Side-chain swaps in an antibody Fv against a CdiI immunity protein domain

The target is a CdiI immunity protein domain-containing protein from Catenuloplanes.

Target sequence: MDREEMRAHFTERLRTWREEIMTKPDWEAVRDFMGEFVHDWGGEDEFRAELHRAMRPDPWRMGYLLRSFEAFMADPPRDGTLAWLVEGYGNWGVDYGTDEKYIEILGYLLRILREEYAAVEAERQACG

Starting Fv, with heavy (HC) and light (LC) chains each numbered sequentially: VH: EVQLVESGGGLVQPGGSLRLSCAASGFSLKSYRIHWVRQAPGKGLEWVAGIISDDGTTYYADSVKGRFTISADTSKNTAYLQMNSLRAEDTAVYYCARAKGMNFRKIAYWGQGTLVTVSS VL: DIQMTQSPSSLSASVGDRVTITCRASQDISKRLAWYQQKPGKAPKLLISWTDYLESGVPSRFSGSGSGTDFTLTISSLQPEDFATYYCQQALSNPPTFGQGTKVEIK

The two are predicted to dock like this:
């Protein structure tokens, strides 16, 4: 396999992998985010550091997560999914929980995710 | 790794006082929810008290309210349970425990326990 | 306070048996239910939260189900290390309350 054939194979593998990720429902991306980064919340500073470390090796994946999370928040379900994502999967207990409170928590997390993504992207541009 | 080590248990007379300590390591006490849960000999688990170390909010079981005080010293990464006006029914192994994340009632990490015996 | 009632109080089983433990809450707690395992002389260990969420490192032979007031812990094939006392706990409101426990013993 010559160099151009190898580039084509690598590009196709990357495209296929990205398509698989993009076929998942937005709530699955949020669920996986809650389970990876939020389930043992140790404060905002630790959360930002963890996000920063996760984003540096794979900014495409984290950029896709951000867009999925934003799309999810544009029309959040009212069927108990928010309670399951926040309290069940994210271990974020809410006394007298309402969908409005769960949206507030998710919005706070999304804001930080957005800020850290922008910071990592600025860092990459500075390095060329 | 998350570790919680209780100390301060022992024999005390009814009406006496005792202070339990819970030394935390592997995490900052400031950011987490700490509980005391007790278990009388041969009996089940009973939640006693909880604290949100960041804002100092405390919660107590009715059986101990007014007699026990939970507190935290974040500079020493240590939580405390001050037990006053002790009664025979307070005899138990006392566990210090930490909630997972922001779920106050998901009690994921436990110490080894310290025995408190209230007897004449 | 929300009362949690476990059944049975104890059971005898052999290695390889399917074991089922039930827990009933005095009111609807949705899915806010946790299961703990405790071995003699040891602290409890969190196995399951949110009715059916297996905690990290917990073997897949453990499972939980239920909603509302009736909940079940199942061990699909009992192993020697599973002989212990199991507690359910409601996580809906303060005070968090535990069932009285179910002791699983060697037959």

All structures and binding effects here come from computation, not measurement.

The first mutant carries HC K106L, in CDR-H3, where the lysine hydrogen-bonds to and lies against target N91. When this swap is introduced, the predicted complex is much tighter. The leucine only grazes N91. LC Y53 and LC E55 gain contact with target H39, while HC R105 loses its salt bridge to target D95. Removing a charge that is costly to bury may explain the gain. This mutant becomes the template, the design on which further swaps are made.

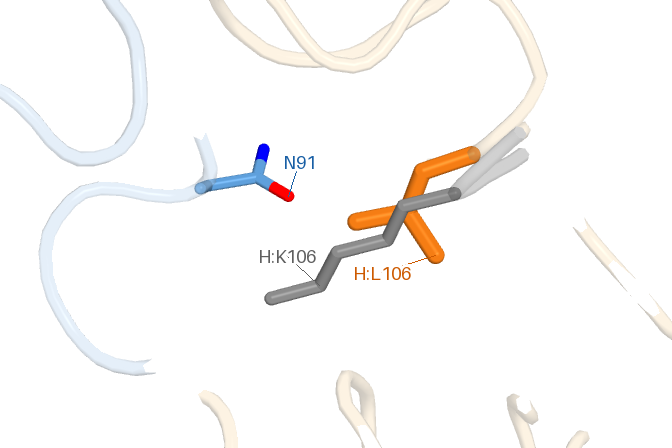
HC K106L beside target N91, with the old side chain in gray, the new one in orange and the target in blue. Only one of the repeated predictions is pictured each time, with dashes for its possible hydrogen bonds; only those that persist from model to model count as bonds in the text.

Next come HC S53P, LC S49T and LC Y53I together. The HC serine has no steady contact, the LC serine brushes target H39, and the tyrosine rests on target H39 and Y89. If you make these swaps, predicted binding goes up. The proline stays off the target, the threonine grazes G88 and N91, and the isoleucine sits on helical G88 and Y89. A compact hydrophobic group may suit that surface, though no single swap can claim the credit. All three enter the template.

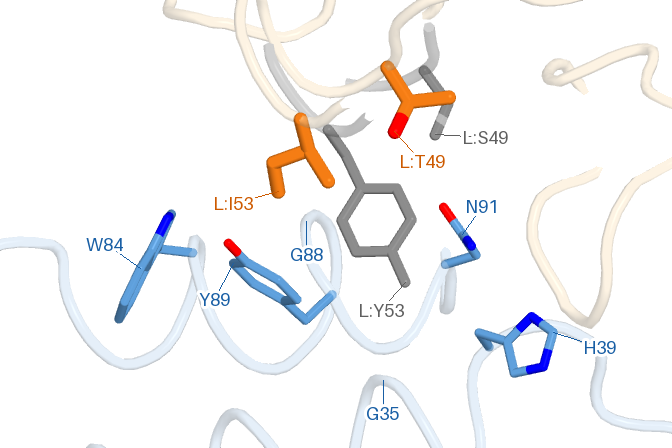
LC Y53I and LC S49T with target H39, G88, Y89 and N91.

HC K100Y replaces a CDR-H3 lysine lying against target H39 and N91. Swap it in and the Fv is expected to bind about like the template. The tyrosine keeps those contacts and adds target D40, but HC Y109 loses its hydrogen bond to D40. Gains and losses may cancel, and the lysine stays.

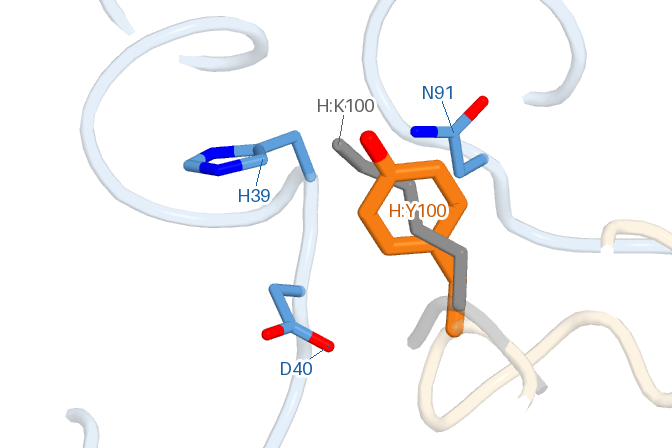
HC K100Y with target H39, D40 and N91.

Now take HC Y32N, LC R32Y and LC I53Y. HC Y32 covers the target's D40–G42 loop and hydrogen-bonds to the D40 backbone. LC R32 forms a salt bridge with target E87 and a hydrogen bond with target Y102, and LC I53 rests on G88 and Y89. When these swaps are introduced, the modelled complex is far weaker. The asparagine loses the loop, LC Y32 offers E87 only a neutral hydrogen bond and packing, and LC Y53 shifts to H39 and Y89. Any of these could contribute, and none is kept.

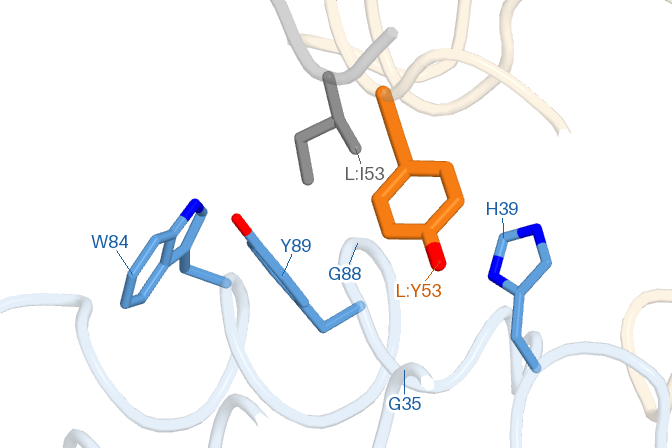
LC I53Y with target H39, G88 and Y89.

HC A99K enlarges a CDR-H3 alanine that only skims target D40. If you make this swap, computed binding drops sharply. The lysine merely grazes D40 and W41, forming no salt bridge, and HC Y32 stops packing against D40. There is probably little room for a long, charged side chain, so the alanine remains.

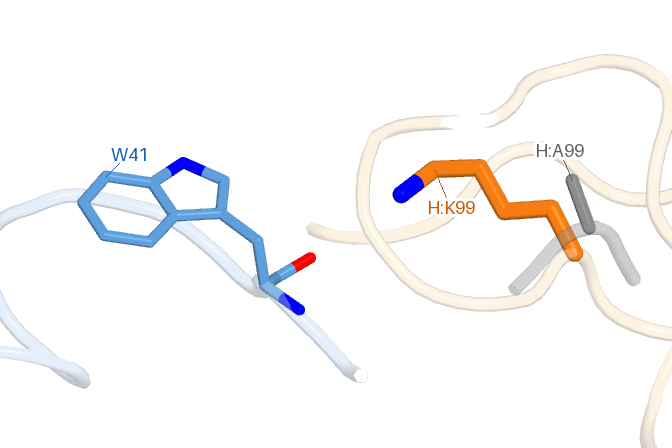
HC A99K beside target W41.

The next mutant combines HC Y32F, HC R105P and LC T49A. The tyrosine grips the target's D40–G42 loop, the arginine again pairs with target D95 in this template, and the threonine brushes target G88 and N91. Swap these in and the Fv ends up a weaker predicted binder. Phenylalanine still covers the loop but lacks the hydrogen bond, while proline and alanine make no steady contact. The lost polar interactions are plausible causes, and the template stands.

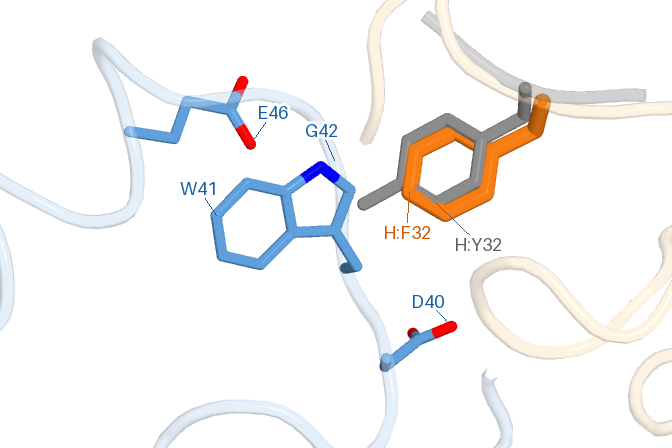
HC Y32F with target D40, W41, G42 and E46.

HC G101K alters a CDR-H3 glycine whose backbone hydrogen-bonds to target D40. When it is introduced, the predicted complex is weaker. The lysine lies on target W41 and G42, but the D40 bond disappears, as do hydrogen bonds from HC S31 and HC Y32 to that loop. Glycine probably permits a closer approach, and it stays.

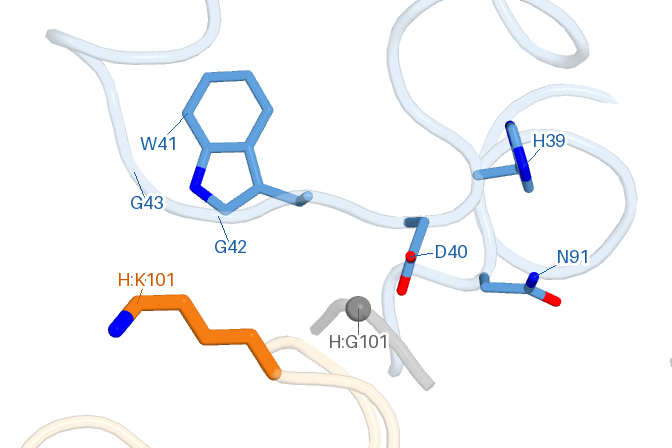
HC G101K with target H39, D40, W41 and G42.

Consider HC Y32W, HC G101F and LC T49Q. The tyrosine and glycine both hydrogen-bond to target D40, and the threonine lightly touches target G88 and N91. If you make these swaps, predicted binding falls steeply. No reliable pose emerges, so the new contacts cannot be read. Crowding by the larger side chains is only a guess, and the mutant is dropped.

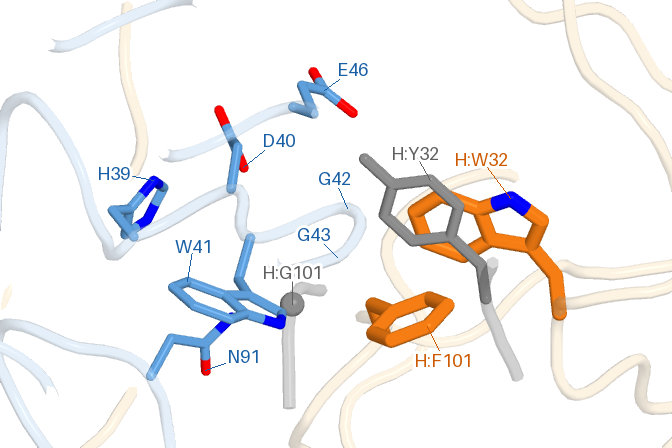
HC Y32W and HC G101F with target D40, W41, G42 and N91.

LC I53F changes the CDR-L2 isoleucine on target G88 and Y89. Swap it in and the Fv is expected to be a much weaker binder. Like tyrosine earlier, the ring lies on H39 and Y89 and leaves G88. HC S31 and HC Y32 also lose their hydrogen bonds to the target's D40–G42 loop, suggesting that a ring here shifts how the Fv sits. Isoleucine is retained.

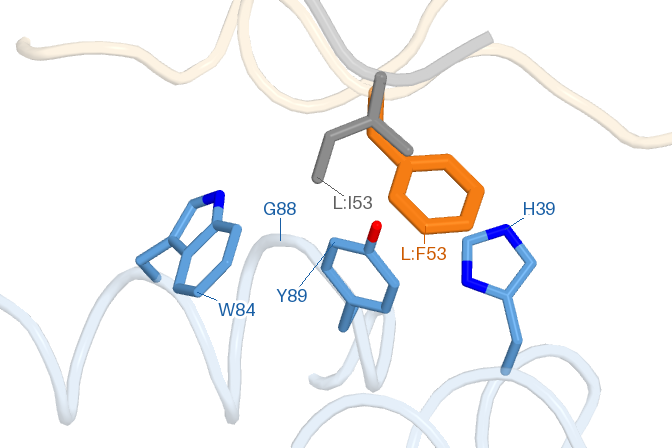
LC I53F with target H39, W84, G88 and Y89.

HC G101H, HC N103K and HC R105F all fall in CDR-H3. The glycine bonds to target D40, the asparagine pairs backbone to backbone with target N91, and the arginine bridges to target D95. When these swaps are introduced, the computed complex is far weaker. The histidine bonds to the backbone of target V38 and G90, the lysine moves to W92 and G93, and the phenylalanine finds no steady partner. HC M102 also loses its bond to N91. The new contacts apparently cannot replace the original pairing, and the template is unchanged.

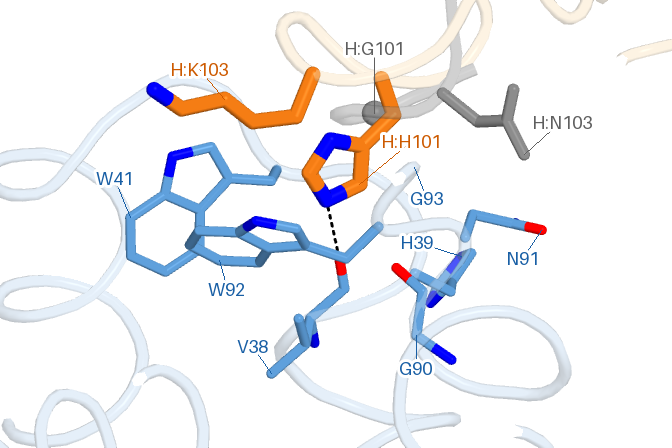
HC G101H and HC N103K with target V38, G90, N91, W92 and G93.

LC L92D replaces a CDR-L3 leucine that scarcely reaches target D95. If you make this swap, predicted binding goes up. The aspartate is just as marginal, so its own contacts do not explain the result. Elsewhere, LC R32 gains a hydrogen bond to the target V94 backbone and HC K100 settles against target D40, hinting at an indirect effect. This mutant becomes the template.

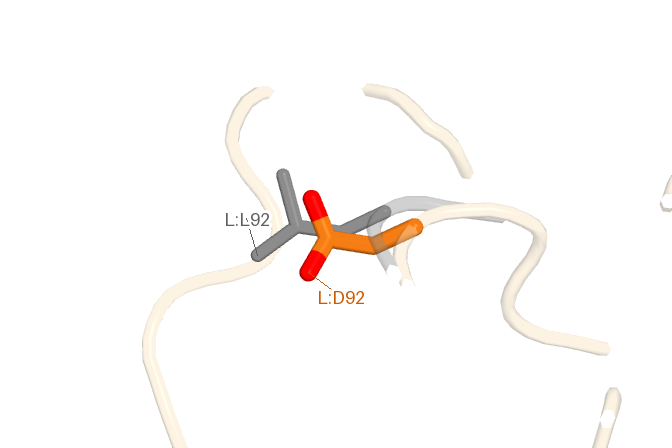
LC L92D, with no target residue close enough to be drawn.

LC R32G removes the CDR-L1 arginine that pairs with target E87 and bonds to the V94 backbone. Swap it in and the Fv ends up a weaker predicted binder. Glycine makes no steady contact, and HC N103 stops packing on target N91. A long, positive side chain likely suits this acidic spot, so arginine stays.

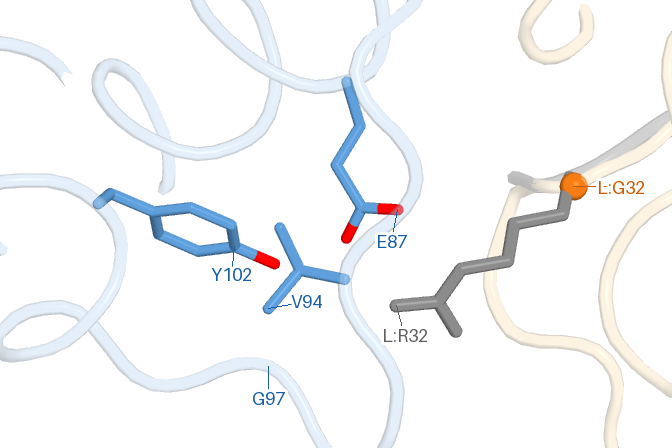
LC R32G with target E87, V94, G97 and Y102.

HC R105K exchanges the arginine paired with target D95. When it is introduced, the modelled complex is about as tight as before. Lysine forms the same salt bridge, so either positive group seems to serve. The template keeps arginine.

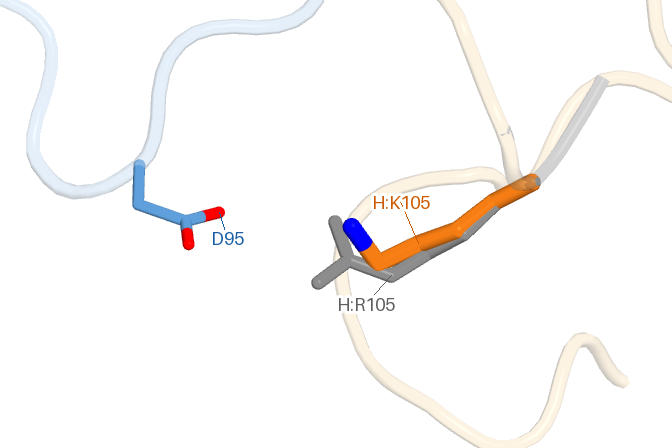
HC R105K beside target D95.

Now combine HC Y32W, HC Y109F and LC W50F. Both tyrosines hydrogen-bond to target D40, and the tryptophan lies across target A83, W84, E87 and G88. If you make these swaps, predicted binding goes down. HC W32 still covers and bonds to the D40–G42 loop, and LC F50 touches the same helical residues, but HC F109 only grazes D40. The missing hydroxyl is a plausible cause, though the swaps are not separated. None is kept.

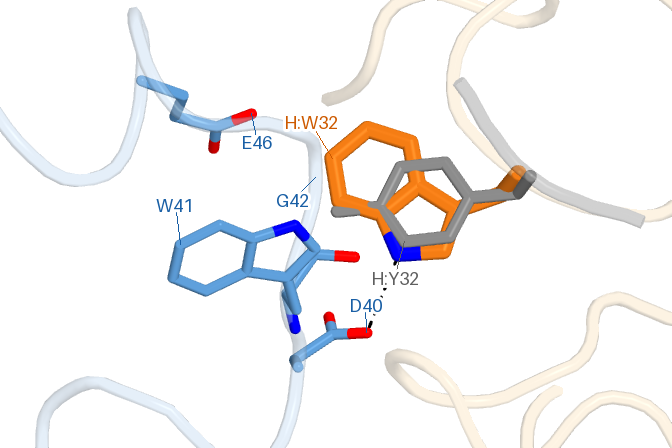
HC Y32W with target D40, W41, G42 and E46.

LC I53L revisits the isoleucine on target G88 and Y89. Swap it in and the Fv is expected to bind much like the template. Leucine covers the same residues, consistent with a preference for a branched aliphatic side chain over a ring. Isoleucine remains.

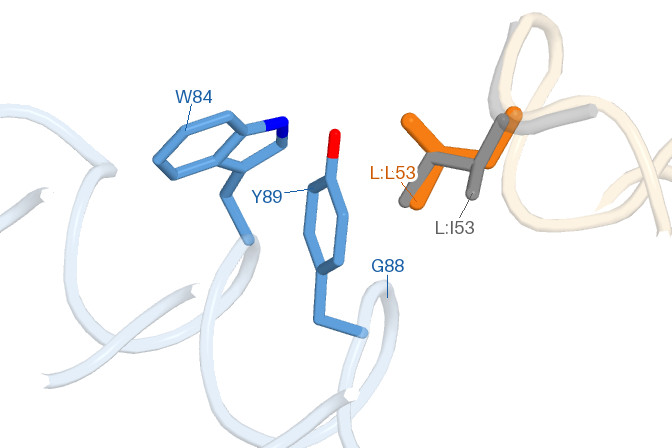
LC I53L with target W84, G88 and Y89.

HC D54S changes a CDR-H2 aspartate with no steady target contact. When it is introduced, the predicted complex is essentially no different. Serine also stays clear of the target, which probably explains the indifference, and the swap is not adopted.

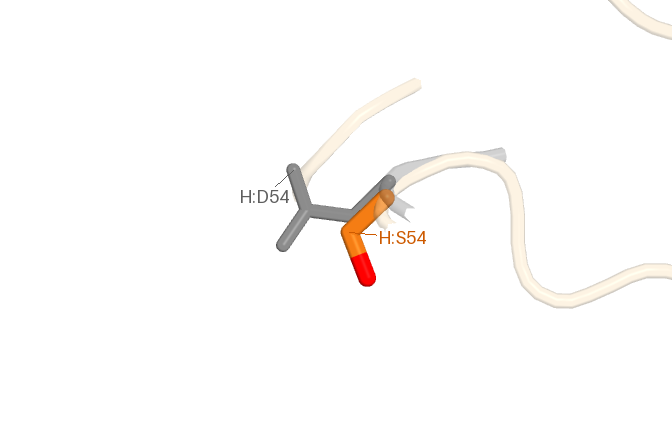
HC D54S, with no target residue near enough to be drawn.

The best design overall carries HC S53P, HC K106L, LC S49T, LC Y53I and LC L92D. Its interface is confidently modelled, and it is predicted to bind far better than the starting Fv.

Final sequence: VH: EVQLVESGGGLVQPGGSLRLSCAASGFSLKSYRIHWVRQAPGKGLEWVAGIIPDDGTTYYADSVKGRFTISADTSKNTAYLQMNSLRAEDTAVYYCARAKGMNFRLIAYWGQGTLVTVSS VL: DIQMTQSPSSLSASVGDRVTITCRASQDISKRLAWYQQKPGKAPKLLITWTDILESGVPSRFSGSGSGTDFTLTISSLQPEDFATYYCQQADSNPPTFGQGTKVEIK

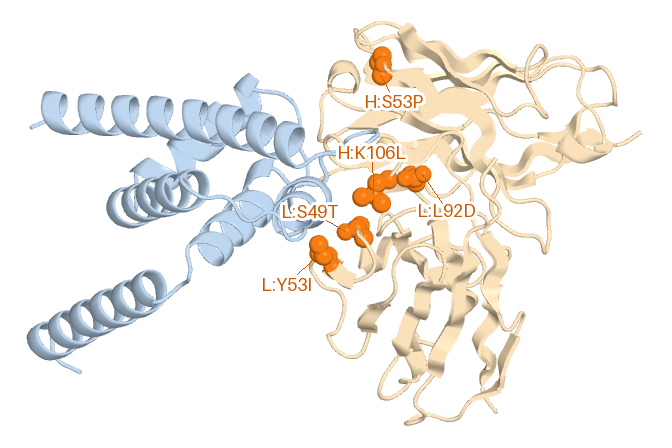
The final complex, with the target in pale blue, the binder in pale orange and side chains that differ from the start as orange spheres.

The predictions favor a close fit to two target loops and a helix. Around target D40–G42, keep the contacts made by HC S31, HC Y32, HC R98 and HC Y109, with small residues at HC 99 and HC 101. Along target N91–G93, preserve the backbone pairing of HC M102 and HC N103, and prefer leucine to lysine at HC 106.

On the helix, the favored design places LC W50 across target A83, W84, E87 and G88, and isoleucine or leucine at LC 53 against G88 and Y89. It meets target E87 with LC R32, and target D95 with arginine or lysine at HC 105. Aspartate is favored over leucine at LC 92, for reasons that remain unclear. The predictions argue against bulk at HC 99 or HC 101, an aromatic ring at LC 53, and stripping away the partners of the target's acidic residues.